# Nanobody substitutions against a Treponema iron-molybdenum cofactor biosynthesis protein

The target was a dinitrogenase iron-molybdenum cofactor biosynthesis domain-containing protein from Treponema sp.

Target sequence: MADKLVGFASLDGLAVDEHFGHAQYWQIYNFAGDAEFVETRKMPPVCGGSCSENFEPAYQLLKDCKALFVAKIGQSAAAYMLGKGLKVFEAAGSIDRLALAIKEQGLV

Starting nanobody, numbered sequentially along the chain: QVQLQESGGGLVQAGGSLRLSCAVSGITVSDYSMYWYRQAPGKQRELVAIIIDEDTIIYADSAKGRFTISRDNTKNTVYLQMDNLKPEDTAVYYCNAKRGSDSYWGQGTQVTVSS

Structure prediction before any mutation:
């Protein structure tokens, strides 16, 4: 039974609403079967005032994910994560609706 | 009879903008998930953007930051606004409507970005 984890940048756990650089809460779902909430992971924001472009801590927190969904991501961060083999999608909407689209379209 | 007709492609200089339209007949776009794909010469077709409703949108890495998908349900039309175009955006752009096992494709519109 192989996990298919997906991280959603979401403060309230209901909608994707956080820019990658400011995201402090990641809602983790498993898409191996029905999309199922697993846990919330916390981290300090990557850009807490002066962006150092140190994306490695975010990658280490999220590297078991197949994909991330965020409201917005800068080119440097997107290139870093893609270079590590982690897909990042910009998206809007409720996590429930996005999860249906992800399953239906086979995005993970 | 379902038809998806893309338009708005053409030749544009790098840094420029284009707005692609996908006019749809035979189905109602609000009942479908609407997609933009593109295919560059010698490459596989790749996802650009998905709109499921006005509130639920997904952009693939190829599109983020520069492209915006939208739809106008009163005109039964889906759009792709493309800004700050680069030569690597040169491709045929396809519109696709999906619902369950239903999948309808347009014939594509050519976008060519010169340096």
């Amino acid at each position: 039974m192989a996990d298919k984890l997906v991280g959603f940048a979401s403060l309230d756990g209901l909608a994707v609403d956080e820019h990658f650089g400011h995201a402090q809460y990641w809602q983790i779902y498993n898409f191996a079967g029905d999309a199922e909430f697993v846990e919330t992971r916390k981290m300090p924001p990557v850009c807490g005032g002066s962006c150092s472009e140190n994306f490695e801590p975010a990658y280490q927190l999220l590297k078991d994910c197949k994909a991330l969904f965020v409201a917005k991501i800068g080119q440097s961060a997107a290139a870093y994560m893609l270079g590590k083999g982690l897909k990042v999608f910009e998206a809007a909407g409720s996590i429930d609706r996005l999860a249906l689209a992800i399953k239906e379209q086979g995005l993970v | 009879q379902v038809q998806l007709q893309e338009s708005g492609g053409g030749l544009v200089q790098a840094g420029g903008s284009l707005r692609l339209s996908c006019a749809v007949s035979g189905i109602t776009v609000s009942d479908y998930s609407m997609y933009w794909y593109r295919q560059a010469p010698g490459k596989q077709r790749e996802l650009v953007a998905i709109i499921i409703d006005e509130d639920t949108i997904i952009y693939a890495d190829s599109a983020k930051g520069r492209f915006t998908i939208s739809r106008d349900n009163t005109k039964n039309t889906v759009y792709l606004q493309m800004d700050n175009l680069k030569p690597e955006d040169t491709a045929v752009y396809y519109c696709n409507a999906k619902r369950g096992s239903d999948s309808y494709w347009g014939q594509g519109t050519q976008v060519t970005v010169s340096s």

All structures and binding effects described here were computed, and only experiments could confirm them.

## Candidate 1: p.Tyr35Ile

With p.Tyr35Ile in CDR1, predicted binding was stronger than for the starting nanobody, which could not be placed reliably on the target. The smaller, aliphatic Ile35 only grazed target Gln105, so removing the bulky tyrosine may have mattered more than adding a contact. This candidate became the incumbent, the best design so far.

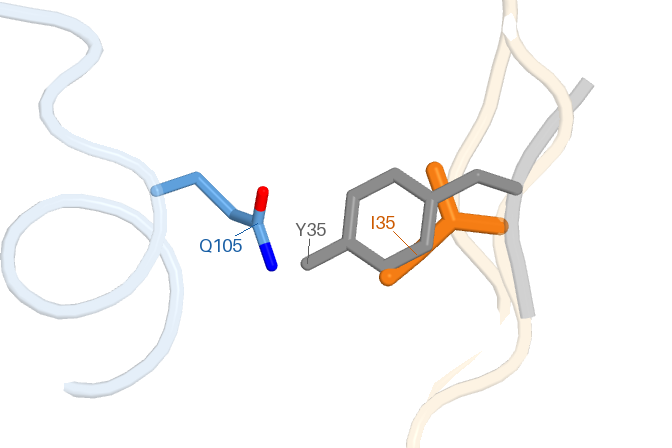
The p.Tyr35Ile substitution beside target Gln105, with the old side chain gray, the new one orange and the target blue. Here and below, any dashes link polar atoms that lie close in one sampled model; some don't hold up in repeat predictions, and the text doesn't count them.

## Candidate 2: p.Ile57Leu

The CDR2 substitution p.Ile57Leu was expected to enhance affinity. Both isoleucine and leucine formed a backbone hydrogen bond with the backbone of Ala92, in a target strand, so the contacts did not explain the gain. Leu57 was carried forward.

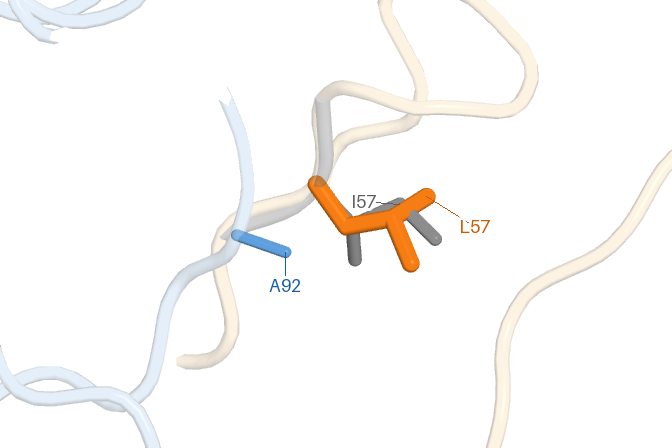
The p.Ile57Leu substitution with target Ala92.

## Candidate 3: p.Leu57Thr

At the same position, p.Leu57Thr left predicted binding about the same. The small, polar threonine preserved the bond to target Ala92, an interaction between main chains that needs no particular side chain. The incumbent retained Leu57.

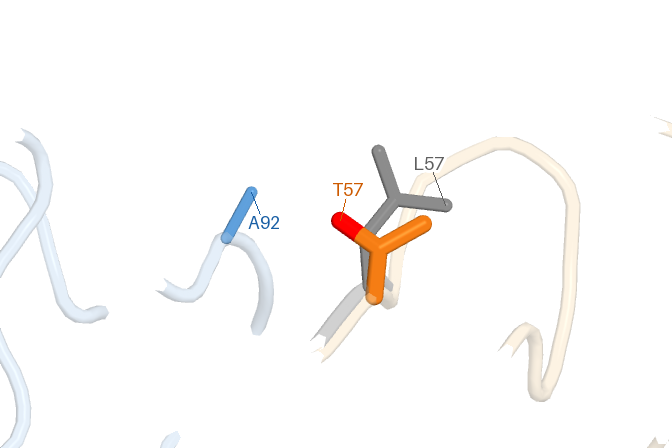
The p.Leu57Thr substitution with target Ala92.

## Candidate 4: p.Tyr59Val

For p.Tyr59Val in CDR2, the predicted effect was negative. Valine kept the main-chain hydrogen bond to target Glu90, but binder Asp61 lost its packing against target Leu82, and the backbone of binder Gly100 no longer bonded to target Glu104. The aromatic ring may have helped seat the nanobody, and Tyr59 stayed.

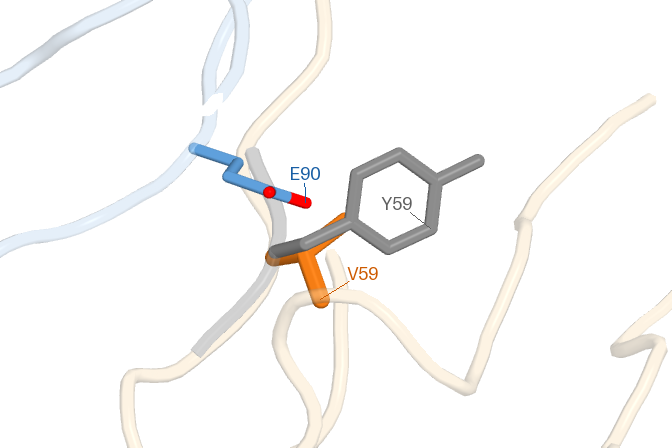
The p.Tyr59Val substitution with target Glu90.

## Candidate 5: p.Asp55Tyr

Predicted affinity was essentially unchanged by p.Asp55Tyr in CDR2. The acidic and aromatic residues made the same backbone hydrogen bond with the backbone of Gly93, in a target loop, suggesting that the side chain mattered little here. The incumbent stood.

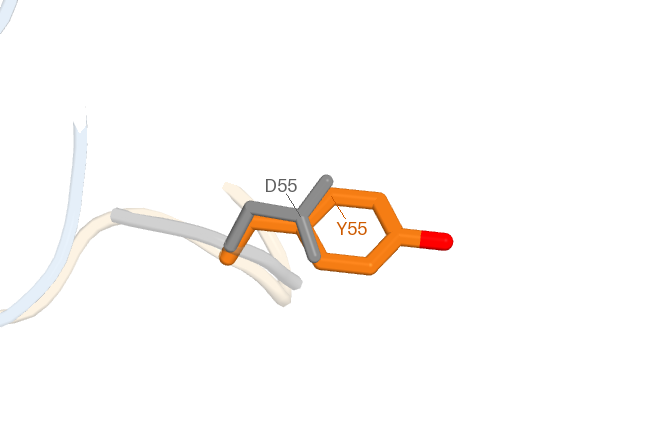
The p.Asp55Tyr substitution, with no target residue near enough to be drawn.

## Candidate 6: p.Ile58Phe

The candidate carrying p.Ile58Phe in CDR2 was expected to be a much weaker binder. Ile58 had rested in a hydrophobic patch formed by target Phe69, Phe89, Leu98 and Leu107, whereas phenylalanine left the model without a reliable binding arrangement. The rigid ring was probably too large for the space, and it was not adopted.

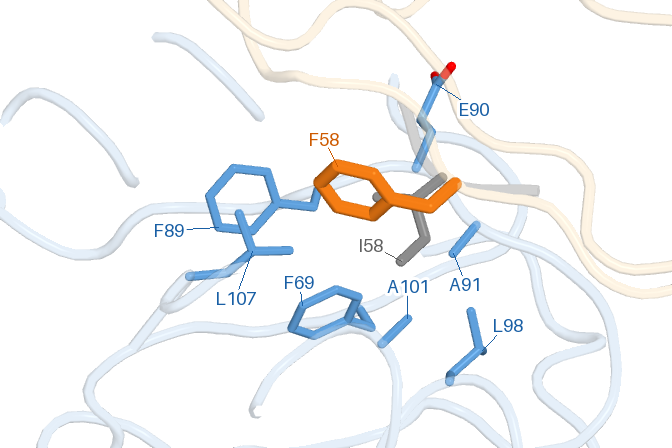
The p.Ile58Phe substitution among target residues including Phe69, Phe89, Leu98 and Leu107.

## Candidate 7: p.Asp53Gln

Predicted binding was weaker with p.Asp53Gln in CDR2. Aspartate had formed a salt bridge with Arg97 on a target helix, and neutral glutamine offered only a hydrogen bond. Binder Thr56 also shifted its packing from target Gly93 to Arg97, and binder Gly100 lost its bond to target Glu104. Losing the charge pair was the likeliest cause, and Asp53 remained.

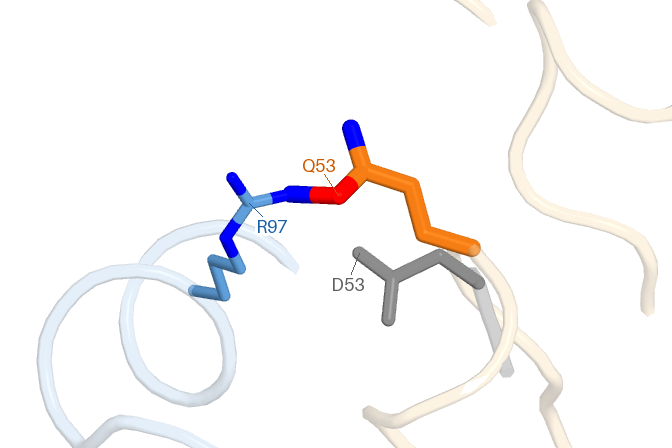
The p.Asp53Gln substitution with target Arg97.

## Candidate 8: p.Ile50Leu

Another CDR2 substitution, p.Ile50Leu, was expected to reduce affinity. Isoleucine had lain against target Gln105, while leucine touched both Gln105 and Ala101. The added contact did not account for the decline, although isoleucine's branching close to the backbone may have fitted this helix face better. Ile50 was kept.

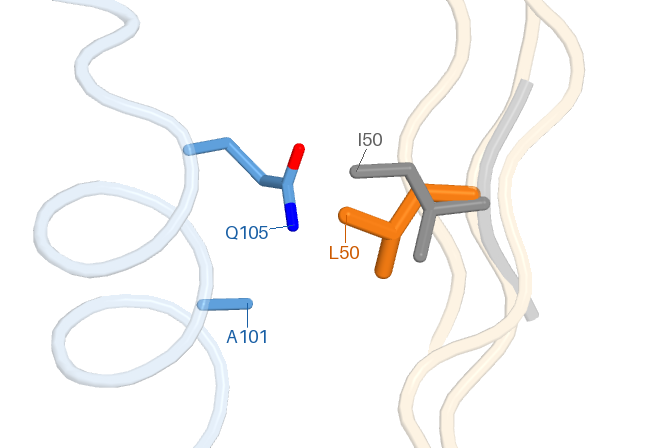
The p.Ile50Leu substitution with target Ala101 and Gln105.

## Candidate 9: p.Ile52Gln

The predicted effect of p.Ile52Gln, also in CDR2, was negative. Glutamine still packed against target Ala101, but brought a polar amide to a nonpolar contact, which plausibly carried a desolvation cost. Binder Thr56 traded target Gly93 for Arg97, and binder Lys64 reached target Gln75. The incumbent was unchanged.

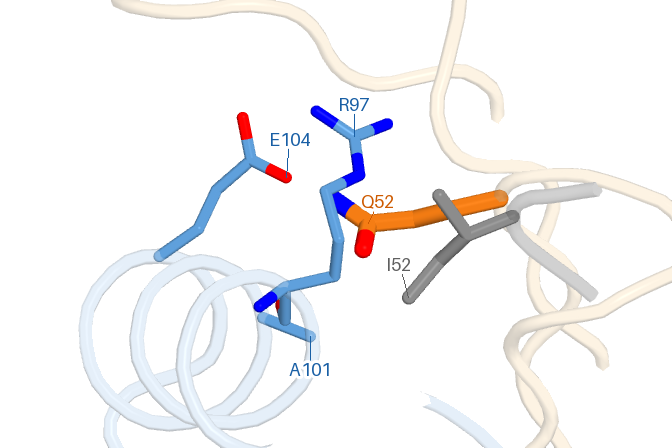
The p.Ile52Gln substitution with target Arg97, Ala101 and Glu104.

## Candidate 10: p.Tyr59Pro

Introducing p.Tyr59Pro in CDR2 gave weaker predicted binding. Proline, which lacks a backbone NH, packed against target Phe89 instead of hydrogen bonding to Glu90, and the nanobody shifted. Binder Asp55 gained packing with target Gly93 and Arg97 and a salt bridge to the latter, but lost its backbone bond to Gly93. Binder Leu47 and Thr56 parted from target Leu107 and Gly93, respectively. The new contacts apparently could not offset the disrupted backbone pairing, and Tyr59 was retained.

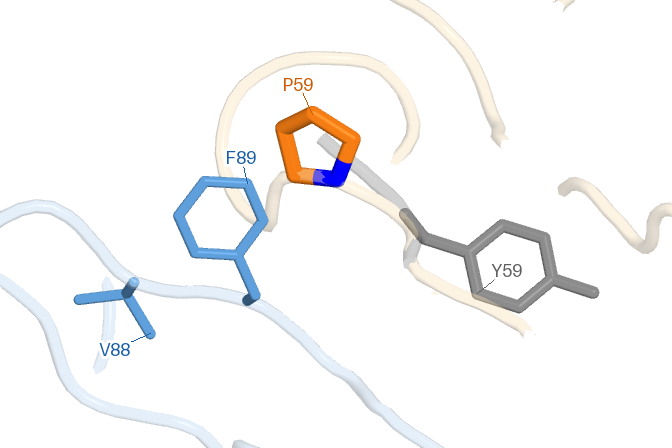
The p.Tyr59Pro substitution with target Val88 and Phe89, the old binder superimposed on the new pose.

## Candidate 11: p.Ile58Leu

With p.Ile58Leu in CDR2, the nanobody was expected to be a stronger binder. Leucine kept the contact with target Phe69 and reached Ala91, giving up Phe89, Leu98 and Leu107. Binder Leu47 gained packing against target Gln105, binder Ile52 moved from target Ala101 to Arg97, and binder Thr56 bonded to the backbone of target Ser94. The contacts of binder Asp61 with target Leu82 and binder Gly100 with target Glu104 disappeared. Leucine's shape may have let the surrounding interface settle more favorably, and this candidate became the incumbent.

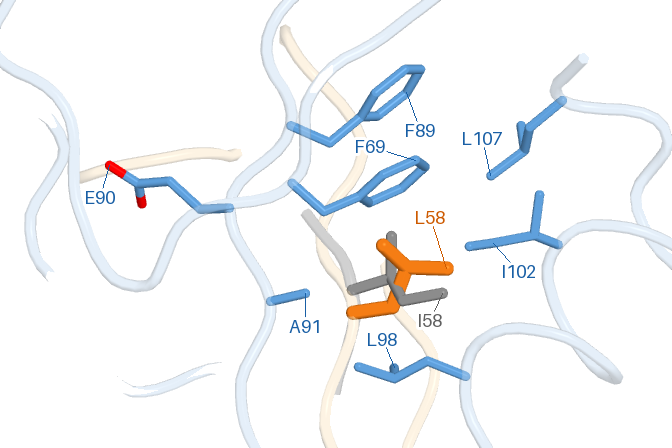
The p.Ile58Leu substitution among target residues including Phe69, Phe89, Ala91, Leu98 and Leu107.

## Candidate 12: p.Ile50Ala

The CDR2 substitution p.Ile50Ala was expected to reduce affinity sharply. Isoleucine had packed against target Gln105, but with alanine no dependable complex emerged. A methyl group probably left too much space unfilled, so this position appeared sensitive to size as well as shape. Ile50 stayed.

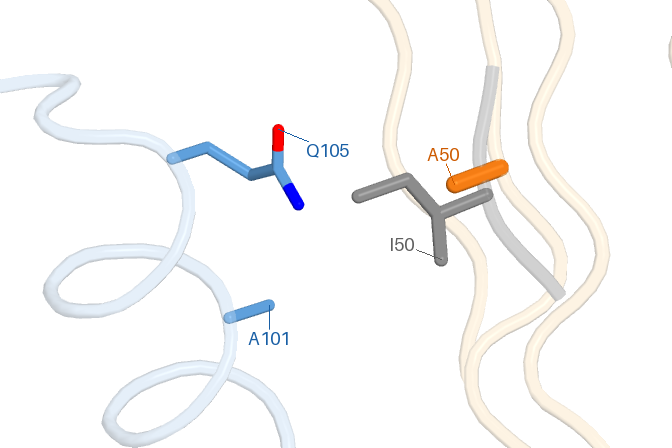
The p.Ile50Ala substitution with target Ala101 and Gln105.

## Candidate 13: p.Val29Phe

For p.Val29Phe in CDR1, the predicted effect was positive. Neither residue touched the target consistently, so the contacts offered no explanation. The larger side chain might have stabilized the nanobody's own loop. Phe29 joined the incumbent.

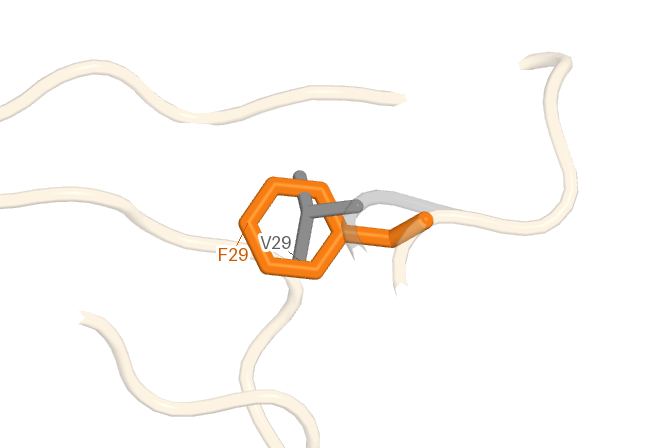
The p.Val29Phe substitution, with no target residue near enough to be drawn.

## Candidate 14: p.Leu58Ile

The reversion p.Leu58Ile weakened predicted binding. Isoleucine kept target Phe69 and exchanged Ala91 for Phe89, Leu98 and Leu107. Binder Ile52 returned from target Arg97 to Ala101, and binder Gly100 regained its bond to target Glu104, but binder Leu47 lost target Gln105 and Leu107. Touching more of the hydrophobic patch seemed less valuable than the overall fit that leucine allowed, and Leu58 was kept.

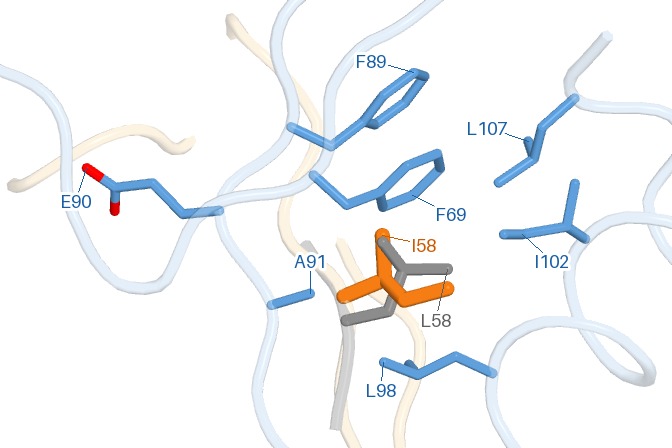
The p.Leu58Ile substitution among target residues including Phe69, Phe89, Ala91, Leu98 and Leu107.

## Candidate 15: p.Leu58Tyr

Predicted binding was much weaker with p.Leu58Tyr. Tyrosine added target Phe89 and Leu107 to the Phe69 and Ala91 that leucine had touched. However, binder Leu47 lost target Gln105 and Leu107, and binder Tyr59 stopped packing against target Glu90. As with phenylalanine, the ring probably crowded the site, here at the expense of neighboring contacts. The incumbent stood.

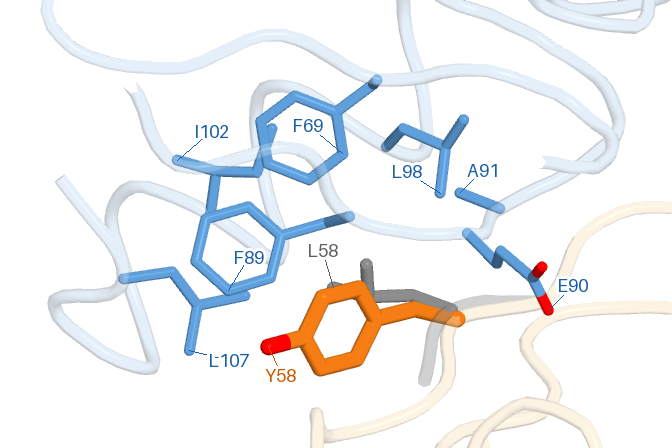
The p.Leu58Tyr substitution among target residues including Phe69, Phe89, Ala91 and Leu107.

## Candidate 16: p.Ile52Asp

The candidate with p.Ile52Asp in CDR2 was expected to be a far weaker binder. Aspartate replaced isoleucine's packing against target Arg97 and Leu98 with a salt bridge to Arg97. Binder Thr56 lost its bond to target Ser94, and binder Leu58 lost target Ala91. Together with the glutamine result, this suggested that position 52 needed nonpolar bulk, even with a complementary charge nearby. Ile52 remained.

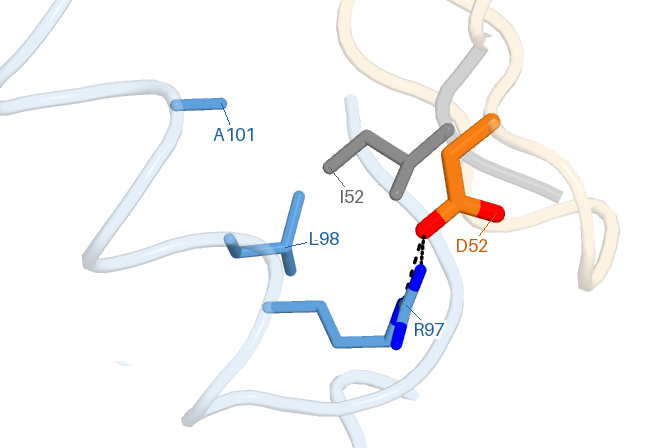
The p.Ile52Asp substitution with target Arg97, Leu98 and Ala101.

## Candidate 17: p.Leu58Thr

The predicted effect of p.Leu58Thr was strongly negative. Threonine hydrogen bonded to the backbone of target Glu90 and packed against Ala91 and Leu98, but no longer reached Phe69. Binder Leu47 also lost target Gln105. A small polar residue probably filled this hydrophobic site poorly, and Leu58 was retained.

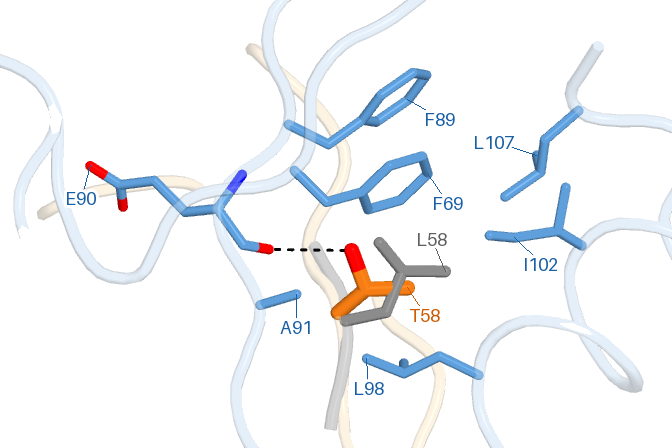
The p.Leu58Thr substitution among target residues including Phe69, Glu90, Ala91 and Leu98.

## The best design and what the target favored

The best design was candidate 13, carrying p.Val29Phe/p.Tyr35Ile/p.Ile57Leu/p.Ile58Leu. Its predicted binding was far stronger than that of the starting nanobody, and its interface was modelled with confidence.

Final sequence: QVQLQESGGGLVQAGGSLRLSCAVSGITFSDYSMIWYRQAPGKQRELVAIIIDEDTLLYADSAKGRFTISRDNTKNTVYLQMDNLKPEDTAVYYCNAKRGSDSYWGQGTQVTVSS

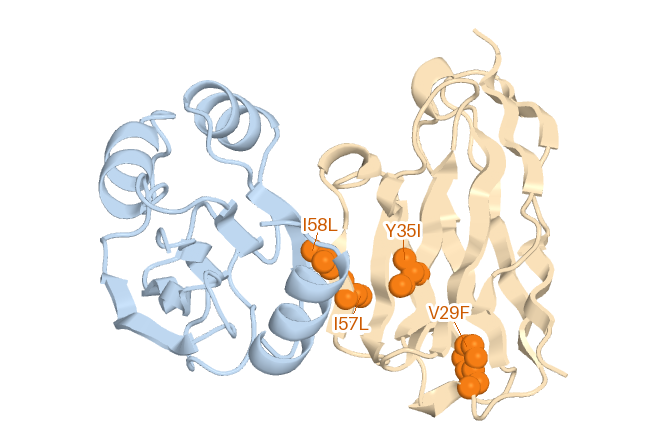
The final complex, with the target pale blue, the binder pale orange and side chains that differ from the start as orange spheres.

CDR2 carried most of the modelled interface. Binder Leu57 and Tyr59 paired through their backbones with target Ala92 and Glu90, while binder Thr56 lay against target Gly93, Ser94 and Leu98. From the framework, Tyr37 and Leu47 engaged target Gln105, with Leu47 also touching Leu107, and Lys64 and Gly65 met target Glu90. In CDR3, Lys98 packed against target Glu104.

The predictions favored medium-sized aliphatic side chains at the center of the binder's surface: leucine at 58 against target Phe69 and Ala91, isoleucine at 50 against Gln105, and isoleucine at 52 against Arg97 and Leu98. They also favored aspartate at 53 to pair with target Arg97, and tyrosine at 59. In CDR1, Ile35 and Phe29 were preferred despite little or no direct contact. Position 55 tolerated tyrosine, and position 57 accepted threonine about as well as leucine.

The predictions argued against aromatic rings or threonine at 58, alanine or leucine at 50, polar or charged residues at 52, loss of the charge at 53, and valine or proline at 59. An extra hydrogen bond or salt bridge did not compensate for disturbed hydrophobic packing.